Scientist: The target is the putative flagellin synthesis repressor protein FlbT: MTGLVLKLAPKERVLINGAVIENGDRRSRLAIMTPNAHILRLRDAIHPEEVNTPVRRVCYIAQLVLSGDADSSEARMQLLRGIEQLSQVLTDHDSRAHLTQATAAVLEDQHYQALKSLRALLPREERLLAAGSA

The starting binder is a nanobody, numbered sequentially along its chain: EVQLVESGGGVVQPGGSLRLSCAASGFKLIFTIMYWYRQAAGIERELIASITFGGVTNYVDSVKGRFTISRDNSENTMYLQMNSLRAEDTGLYYCAADDPESLFDRGRPGYWGQGTLVTVSS

Here is the predicted structure of the unmutated complex.
Amino acid sequence: MTGLVLKLAPKERVLINGAVIENGDRRSRLAIMTPNAHILRLRDAIHPEEVNTPVRRVCYIAQLVLSGDADSSEARMQLLRGIEQLSQVLTDHDSRAHLTQATAAVLEDQHYQALKSLRALLPREERLLAAGSA
Amino acid sequence: EVQLVESGGGVVQPGGSLRLSCAASGFKLIFTIMYWYRQAAGIERELIASITFGGVTNYVDSVKGRFTISRDNSENTMYLQMNSLRAEDTGLYYCAADDPESLFDRGRPGYWGQGTLVTVSS
């Protein structure tokens, strides 16, 4: 079984199954051999004060699983319903592809991949919110 | 089934402290916004504190610095620590929650507890 490969920048911090790991001074590659490992790149973590948009709320649910603050089983329904609600407002082809990938990842307990797919929606959400709030 | 049960109300002297609890069942409170409201006799219910599912807290000016909202995710319970209590803090205190299954629900709680009475009198 090919595990997930993490490419870490110098000094990058990542949370893996509850452990905070800091990379050394050079780029590195880590193969994560454990299936369904809870991996959160700290550069991707949403700060609690920034959990203020629909996409960020759904991302944050996945983040809680990856940080160990919520069980995957407890978060599953919240994630799937959040993804469904996002699909009704983000209807372009690219957004729907990301949401489909996120759904598949959630159903397979691949929360790292789910978060990556959901984070891909953030640029479009930011554009939509900027246009609406002006 | 979503249920919110408050406890910890009672009679306390001015300047005293009291800690309210709100036990939640039927959902994990970490996934929704939780609120404390209070209602004095003859007045409409007022929001006094909130905590987002990201843990960000907000307070109305009249309680800021005296009241602290918090939660314990392992016990699925929210708290309100009330210090430096005043006579005007007397009232019925409610916990409330947004609908945990709605991403777009804004500004009005979907679920309420039955309330716990706080009386501040000498």

Colleague: All structures and binding changes here are computed predictions, not measurements.

Scientist: Does the binder bind the target better with V56->S?

Colleague: No, it is predicted to bind worse. In the baseline, V56 in the binder's CDR2 loop rests against the target's P48 and E49. With serine, the mutant has no reliable predicted placement, so I can only infer that a smaller, polar side chain covers that patch less well. Valine stays.

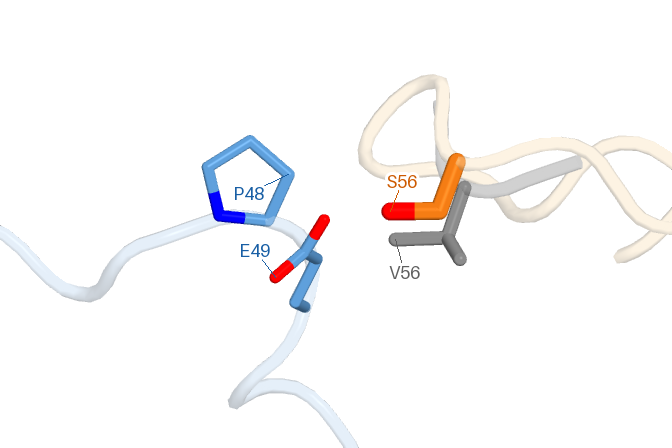
V56->S beside target P48 and E49, with the old side chain in gray, the new one in orange and target residues in blue. Each close-up shows one of several predicted models, with close polar atoms joined by dashes; the text follows the consensus of the predictions, so the two can differ.

Scientist: What is the expected effect of P100->W on binding?

Colleague: It is expected to diminish binding greatly. P100 in CDR3 only grazes the target's Q78, and how the tryptophan mutant would sit is uncertain. Proline restricts the backbone, so it may be shaping the loop, or there may be too little room for tryptophan.

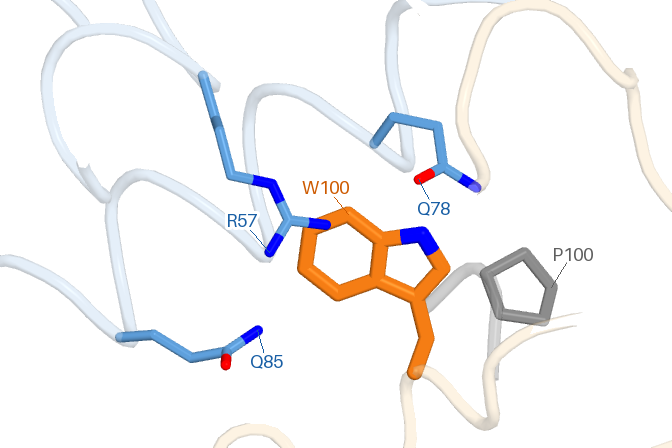
P100->W laid onto the baseline's pose, with target R57, Q78 and Q85.

Scientist: Would F104->L compromise the binder's hold on the target?

Colleague: Yes, severely, according to the prediction. F104 in CDR3 lies against the target's P54, Q85 and V89, while the leucine mutant finds no convincing position. Leucine is also hydrophobic, which suggests that the ring's size or flat shape matters here.

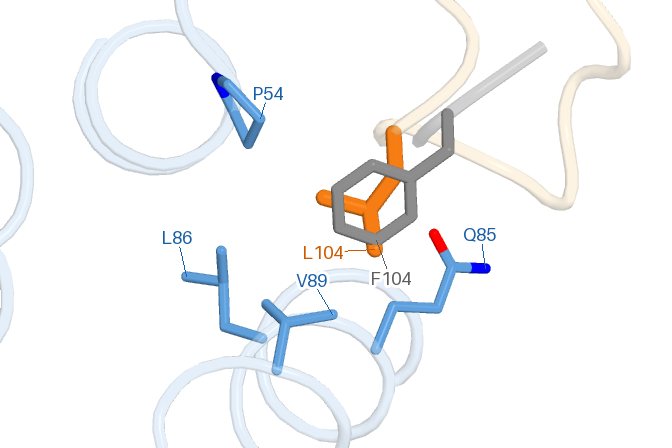
F104->L with target P54, Q85, L86 and V89.

Scientist: Any binding benefit from E101->L?

Colleague: No predicted benefit, and no harm. E101 in CDR3 packs against the target's R81 and forms a salt bridge with it. Leucine contacts target M77 and Q78 instead, keeping the backbone hydrogen bond to Q85. Either the new packing offsets the lost charge pair, or neither contributes much. The baseline is still the starting design.

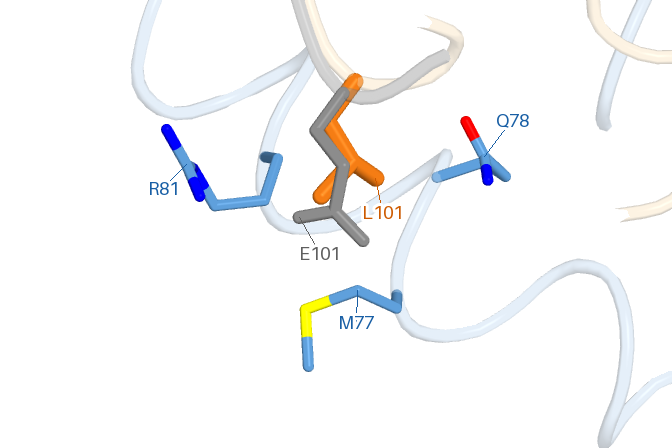
E101->L with target M77, Q78 and R81.

Scientist: Does it bind better with E101->G and S102->A together?

Colleague: Yes, it is predicted to bind better, and this mutant becomes the baseline. Glycine gives up the contacts with target R81 but retains the backbone bond to Q85. Alanine, like the serine before it, brushes target R57 and Q85, and it also grazes R81. The binder's L103 stops packing against target R57. These contacts don't explain the gain, and I can't credit either edit alone.

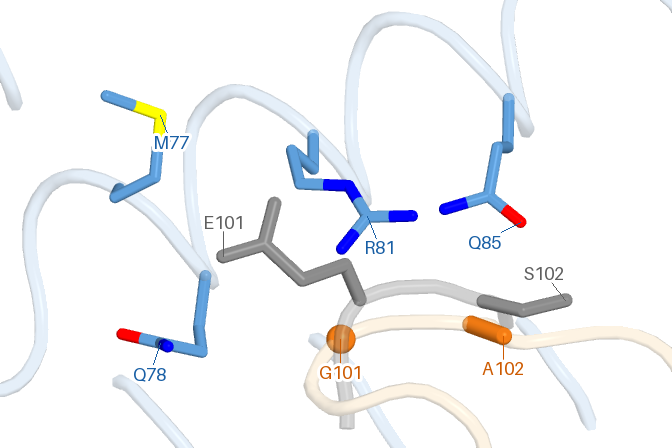
E101->G and S102->A with target M77, Q78, R81 and Q85.

Scientist: What should we expect from F53->L?

Colleague: It is expected to enhance binding, so the edit is carried forward. F53 in CDR2 contacts the target's V51, R57 and Y60. Leucine keeps R57 and Y60 but leaves V51, and the binder's L103 loses its backbone hydrogen bond to R57. A smaller hydrophobic side chain may fit more comfortably, though the contacts alone don't show why.

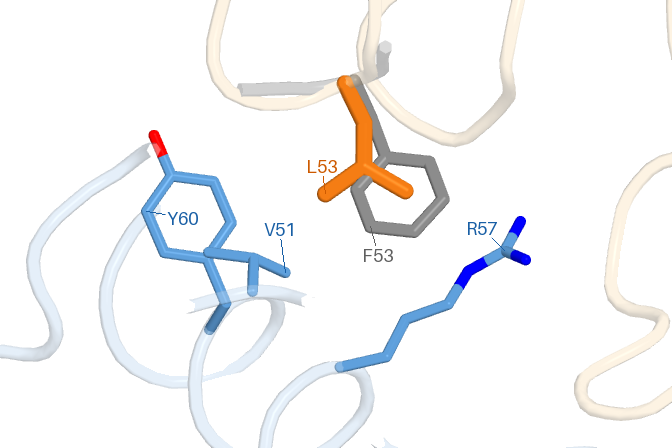
F53->L with target V51, R57 and Y60.

Scientist: Would G54->L loosen the hold?

Colleague: Yes, the modelled hold is far weaker. G54 in CDR2 makes only glancing contact with the target's P48 and Y60, and the mutant cannot be placed with confidence. Glycine takes up little space and allows backbone angles that other residues disfavor. Either property could matter here, and G54 stays.

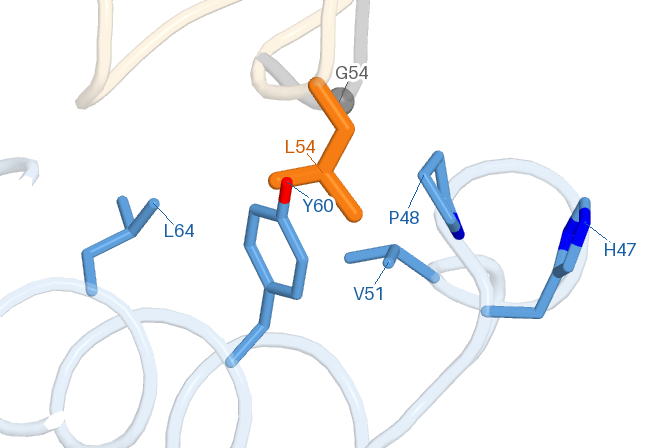
G54->L laid onto the baseline's pose, with target H47, P48, V51, Y60 and L64.

Scientist: Any benefit from F104->I?

Colleague: None, it's a large predicted liability. Isoleucine contacts the target's R57 in place of the P54, Q85 and V89 patch under the ring. Other contacts shift too. Binder L53 gains target I61, but binder V56 leaves P48, L103 stops packing against Q85, and G101 loses a backbone hydrogen bond to target Q78. Since leucine also fares badly, I infer that the ring helps seat the whole binder.

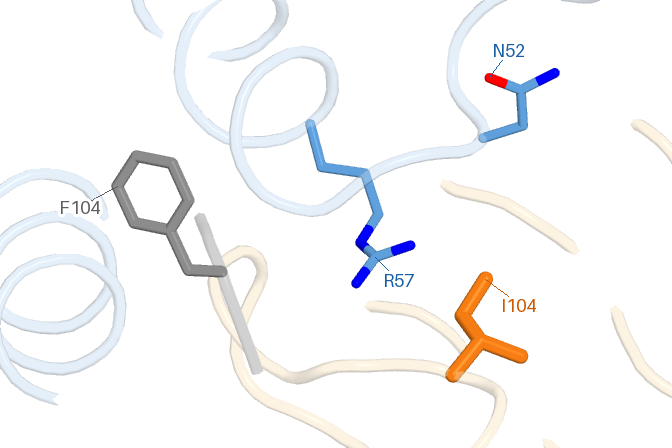
F104->I with target N52 and R57, the old binder laid onto the new pose.

Scientist: Is binding better with F104->L plus R106->Y?

Colleague: No, it is predicted to be worse. Leucine keeps the target's P54 and Q85 and adds a backbone hydrogen bond to Q85, but it misses V89. R106 in CDR3 has no consistent target contact in the baseline, whereas tyrosine leans on R57. Backbone bonds from binder G101 to target Q78 and from binder A102 to target R57 disappear. The penalty is milder than for F104->L alone, but the baseline differs, so tyrosine may not be the reason. Neither edit is kept.

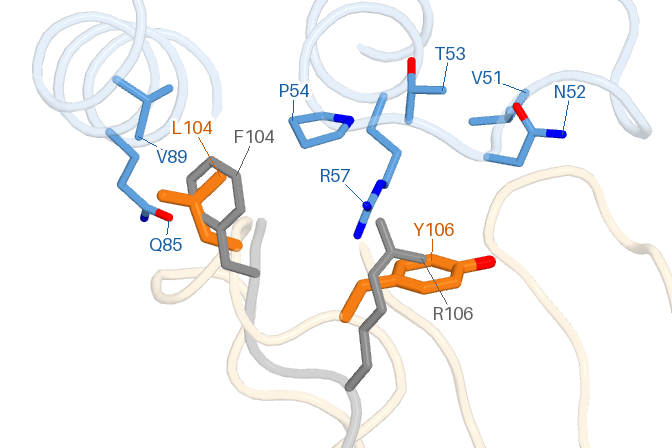
F104->L and R106->Y with target residues including P54, R57, Q85 and V89.

Scientist: In short, how is I33->D expected to affect binding?

Colleague: It is expected to strengthen binding, and D33 joins the baseline. I33 in CDR1 has no stable contact with the target, while aspartate forms a salt bridge with the target's R57. Pairing that positive charge is the likely source of the gain. Meanwhile, binder I30 picks up target D69, and binder A102 loses its backbone bond to R57. The binder's R106 now lies against R57 despite their like charges, a repulsion the aspartate may soften.

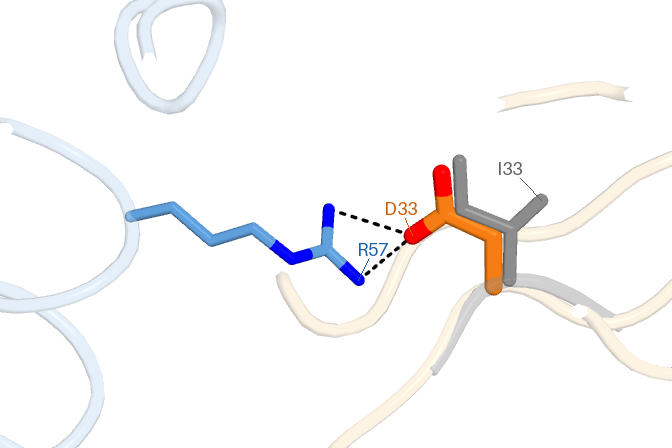
I33->D with target R57.

Scientist: Would G101->T with F104->H compromise the hold?

Colleague: Yes, the predicted loss is large. Threonine adds packing against the target's R81 and keeps the backbone bond to Q85, but loses the one to Q78. Histidine only skims target P54 and V89, where phenylalanine packs against both and Q85. Binder I30 also loses target D69. I suspect the smaller, more polar ring, given the other results at 104, but this mutant alone can't separate the edits.

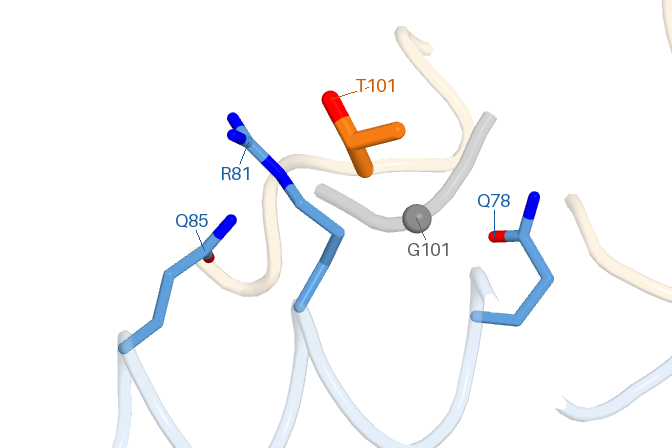
G101->T with target Q78, R81 and Q85.

Scientist: Any gain in binding from F31->Y?

Colleague: Neither gain nor harm is predicted. F31 in CDR1 nestles among the target's I61, A70, E74, A75 and Q78. Tyrosine keeps all but A70 and adds a hydrogen bond to E74, while binder I30 moves from target D69 to A70. The ring probably does most of the work, with the new bond perhaps just repaying the cost of taking a hydroxyl out of water. F31 stays.

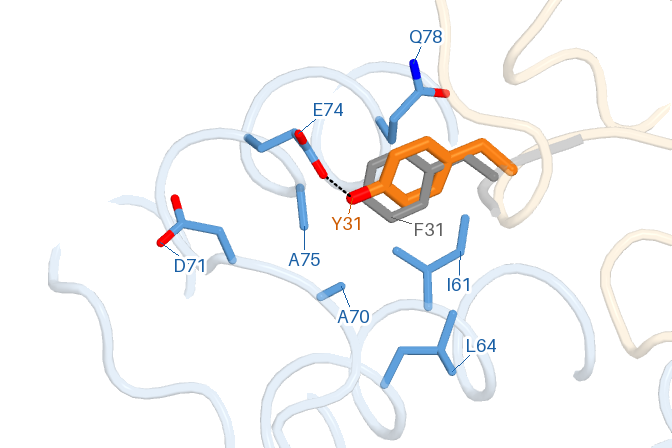
F31->Y with target I61, L64, A70, D71, E74, A75 and Q78.

Scientist: Does it bind better with F31->K?

Colleague: No, far worse in the prediction. Lysine still reaches the target's I61 and Q78 but loses the packing against A70, E74 and A75. It hydrogen bonds to the backbone of E74, and its own backbone bonds to Q78. Elsewhere, binder D99 gains a salt bridge with target R81, and binder G101 loses its bond to Q78. The added polar contacts apparently can't make up for replacing a ring with a charge in a partly nonpolar site.

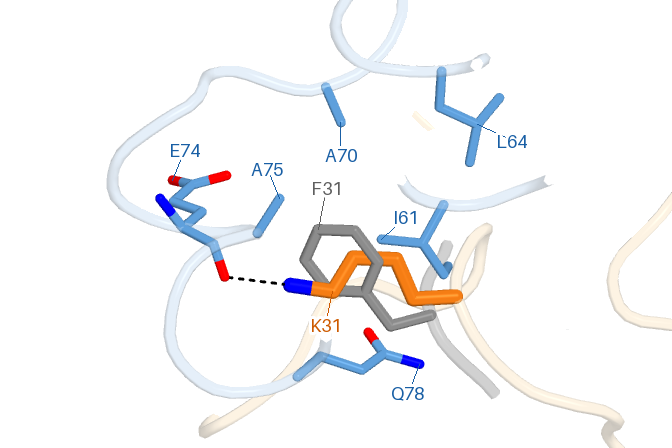
F31->K with target I61, L64, A70, E74, A75 and Q78.

Scientist: What is the expected effect of G101->E?

Colleague: It is expected to have essentially no effect. Restoring glutamate brings back the packing and salt bridge with the target's R81. The backbone bond to Q85 persists, and the one to Q78 goes. So glycine has no clear advantage by itself in this baseline, though it stays in place.

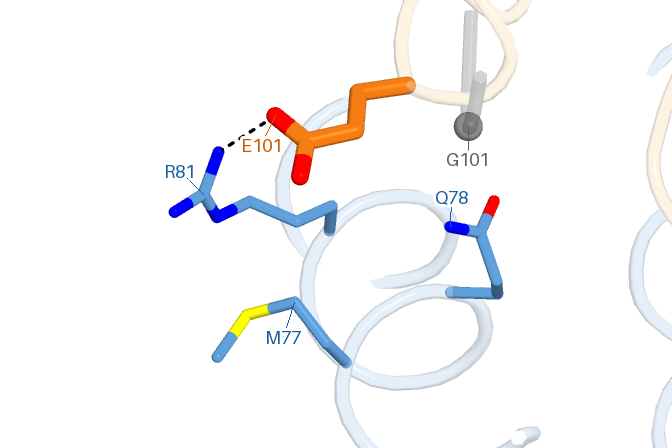
G101->E with target M77, Q78 and R81.

Scientist: Would L53->E together with L103->Q weaken the hold?

Colleague: Yes, the computed hold is much weaker. In the baseline, L53 rests on the target's R57 and Y60. L103 in CDR3 sits among target P54, R57, V58, G82, Q85 and L86, with a backbone hydrogen bond to Q85. The mutant has no dependable arrangement on the target. Making both hydrophobic side chains polar plausibly spoils their packing, but I can't divide the loss between them.

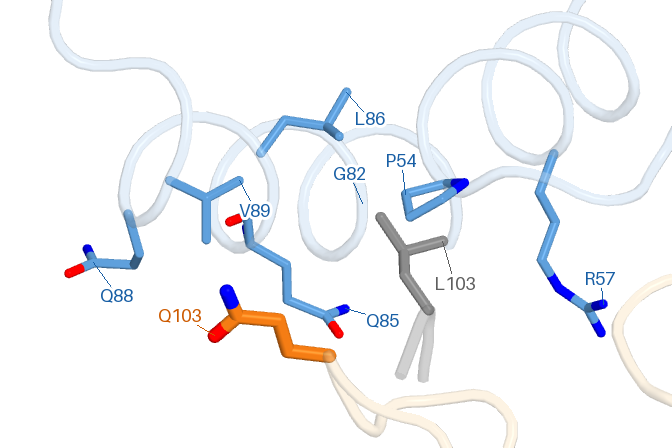
L103->Q laid onto the baseline's pose, with target P54, R57, G82, Q85, L86, Q88 and V89.

Scientist: Any binding benefit from F31->G?

Colleague: None, it's a predicted liability. The ring's packing against target I61, A70, E74, A75 and Q78 gives way to faint contact with R57 and I61. Binder K28 gains a backbone hydrogen bond to target Q78, and binder I30 loses target D69. The loss is smaller than with lysine, which suggests that leaving this site empty costs less than putting a positive charge in it.

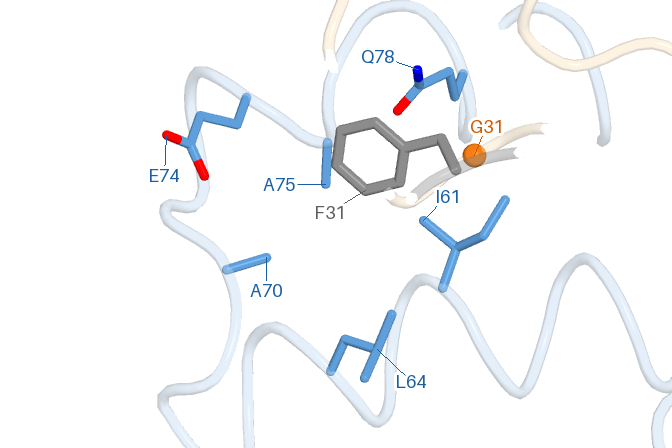
F31->G with target I61, L64, A70, E74, A75 and Q78.

Scientist: Does the binder do better with A102->S?

Colleague: No, predicted binding is about the same. Either residue at this CDR3 position only brushes the target's R57 and Q85, so the hydroxyl probably has little to act on. A salt bridge appears between binder D99 and target R81 without an evident advantage. The baseline keeps alanine.

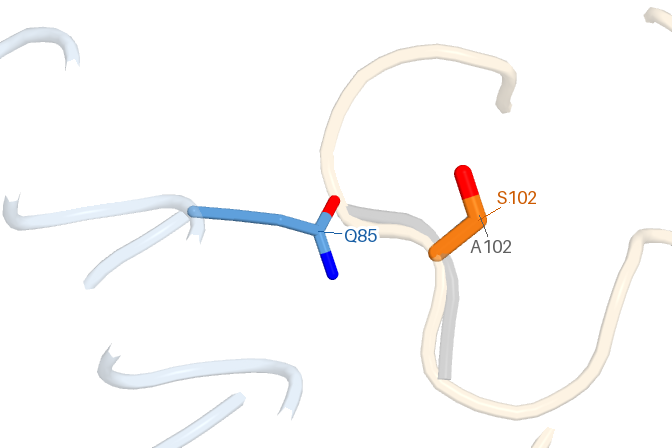
A102->S with target Q85.

Scientist: What effect is expected from G101->T on its own?

Colleague: Binding is expected to stay about the same, so the baseline stands. Threonine packs against the target's R81 and keeps the backbone bond to Q85 while losing the one to Q78, just as it does alongside F104->H. Both mutants come from the same baseline, so that pair's large loss points to histidine, alone or in combination with threonine.

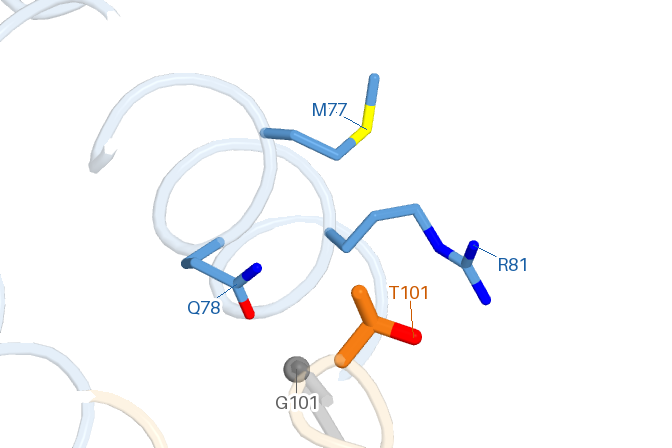
G101->T with target M77, Q78 and R81.

Scientist: Which design ranks best overall?

Colleague: The one carrying I33->D, F53->L, E101->G and S102->A. It is predicted to bind far better than the start, and its interface is modelled with confidence.

Its sequence is: EVQLVESGGGVVQPGGSLRLSCAASGFKLIFTDMYWYRQAAGIERELIASITLGGVTNYVDSVKGRFTISRDNSENTMYLQMNSLRAEDTGLYYCAADDPGALFDRGRPGYWGQGTLVTVSS

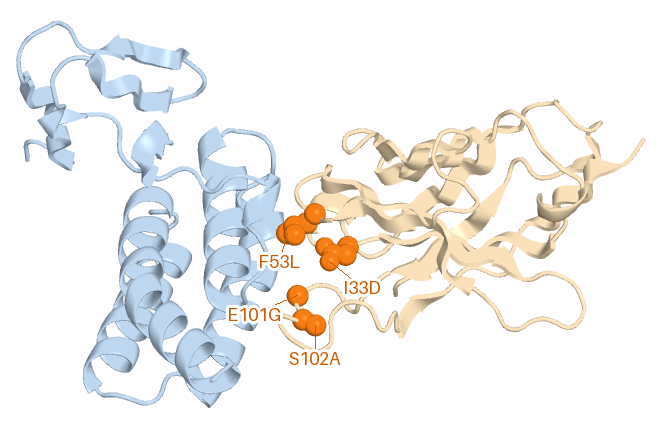
The whole final complex, with the target in pale blue, the binder in pale orange and the side chains that differ from the start as orange spheres.

Scientist: So what does this target want from a binder?

Colleague: The predictions favor aromatic rings at two binder positions. At 31, phenylalanine or tyrosine suits the helical surface around the target's I61, E74, A75 and Q78. At 104, phenylalanine covers target P54, Q85 and V89, and every mutant that replaces it ranks lower. Next to it, binder L103 packs extensively, though no mutant tests it alone.

They also favor aspartate at binder position 33 to pair with the target's R57, and leucine over phenylalanine at 53, against R57 and Y60. The binder's V56, G54 and P100 are worth keeping, although each is compared with just one alternative. Position 101 tolerates varied side chains, all of which keep its backbone bond to target Q85, and 102 accepts alanine or serine. Those two positions improve the prediction when edited together, yet reversing either alone in the final design changes little.

The predictions argue against lysine or glycine at 31, serine at 56, bulky replacements at 54 or 100, and making 53 and 103 polar together. In these mutants, extra hydrogen bonds and salt bridges don't make up for lost aromatic packing.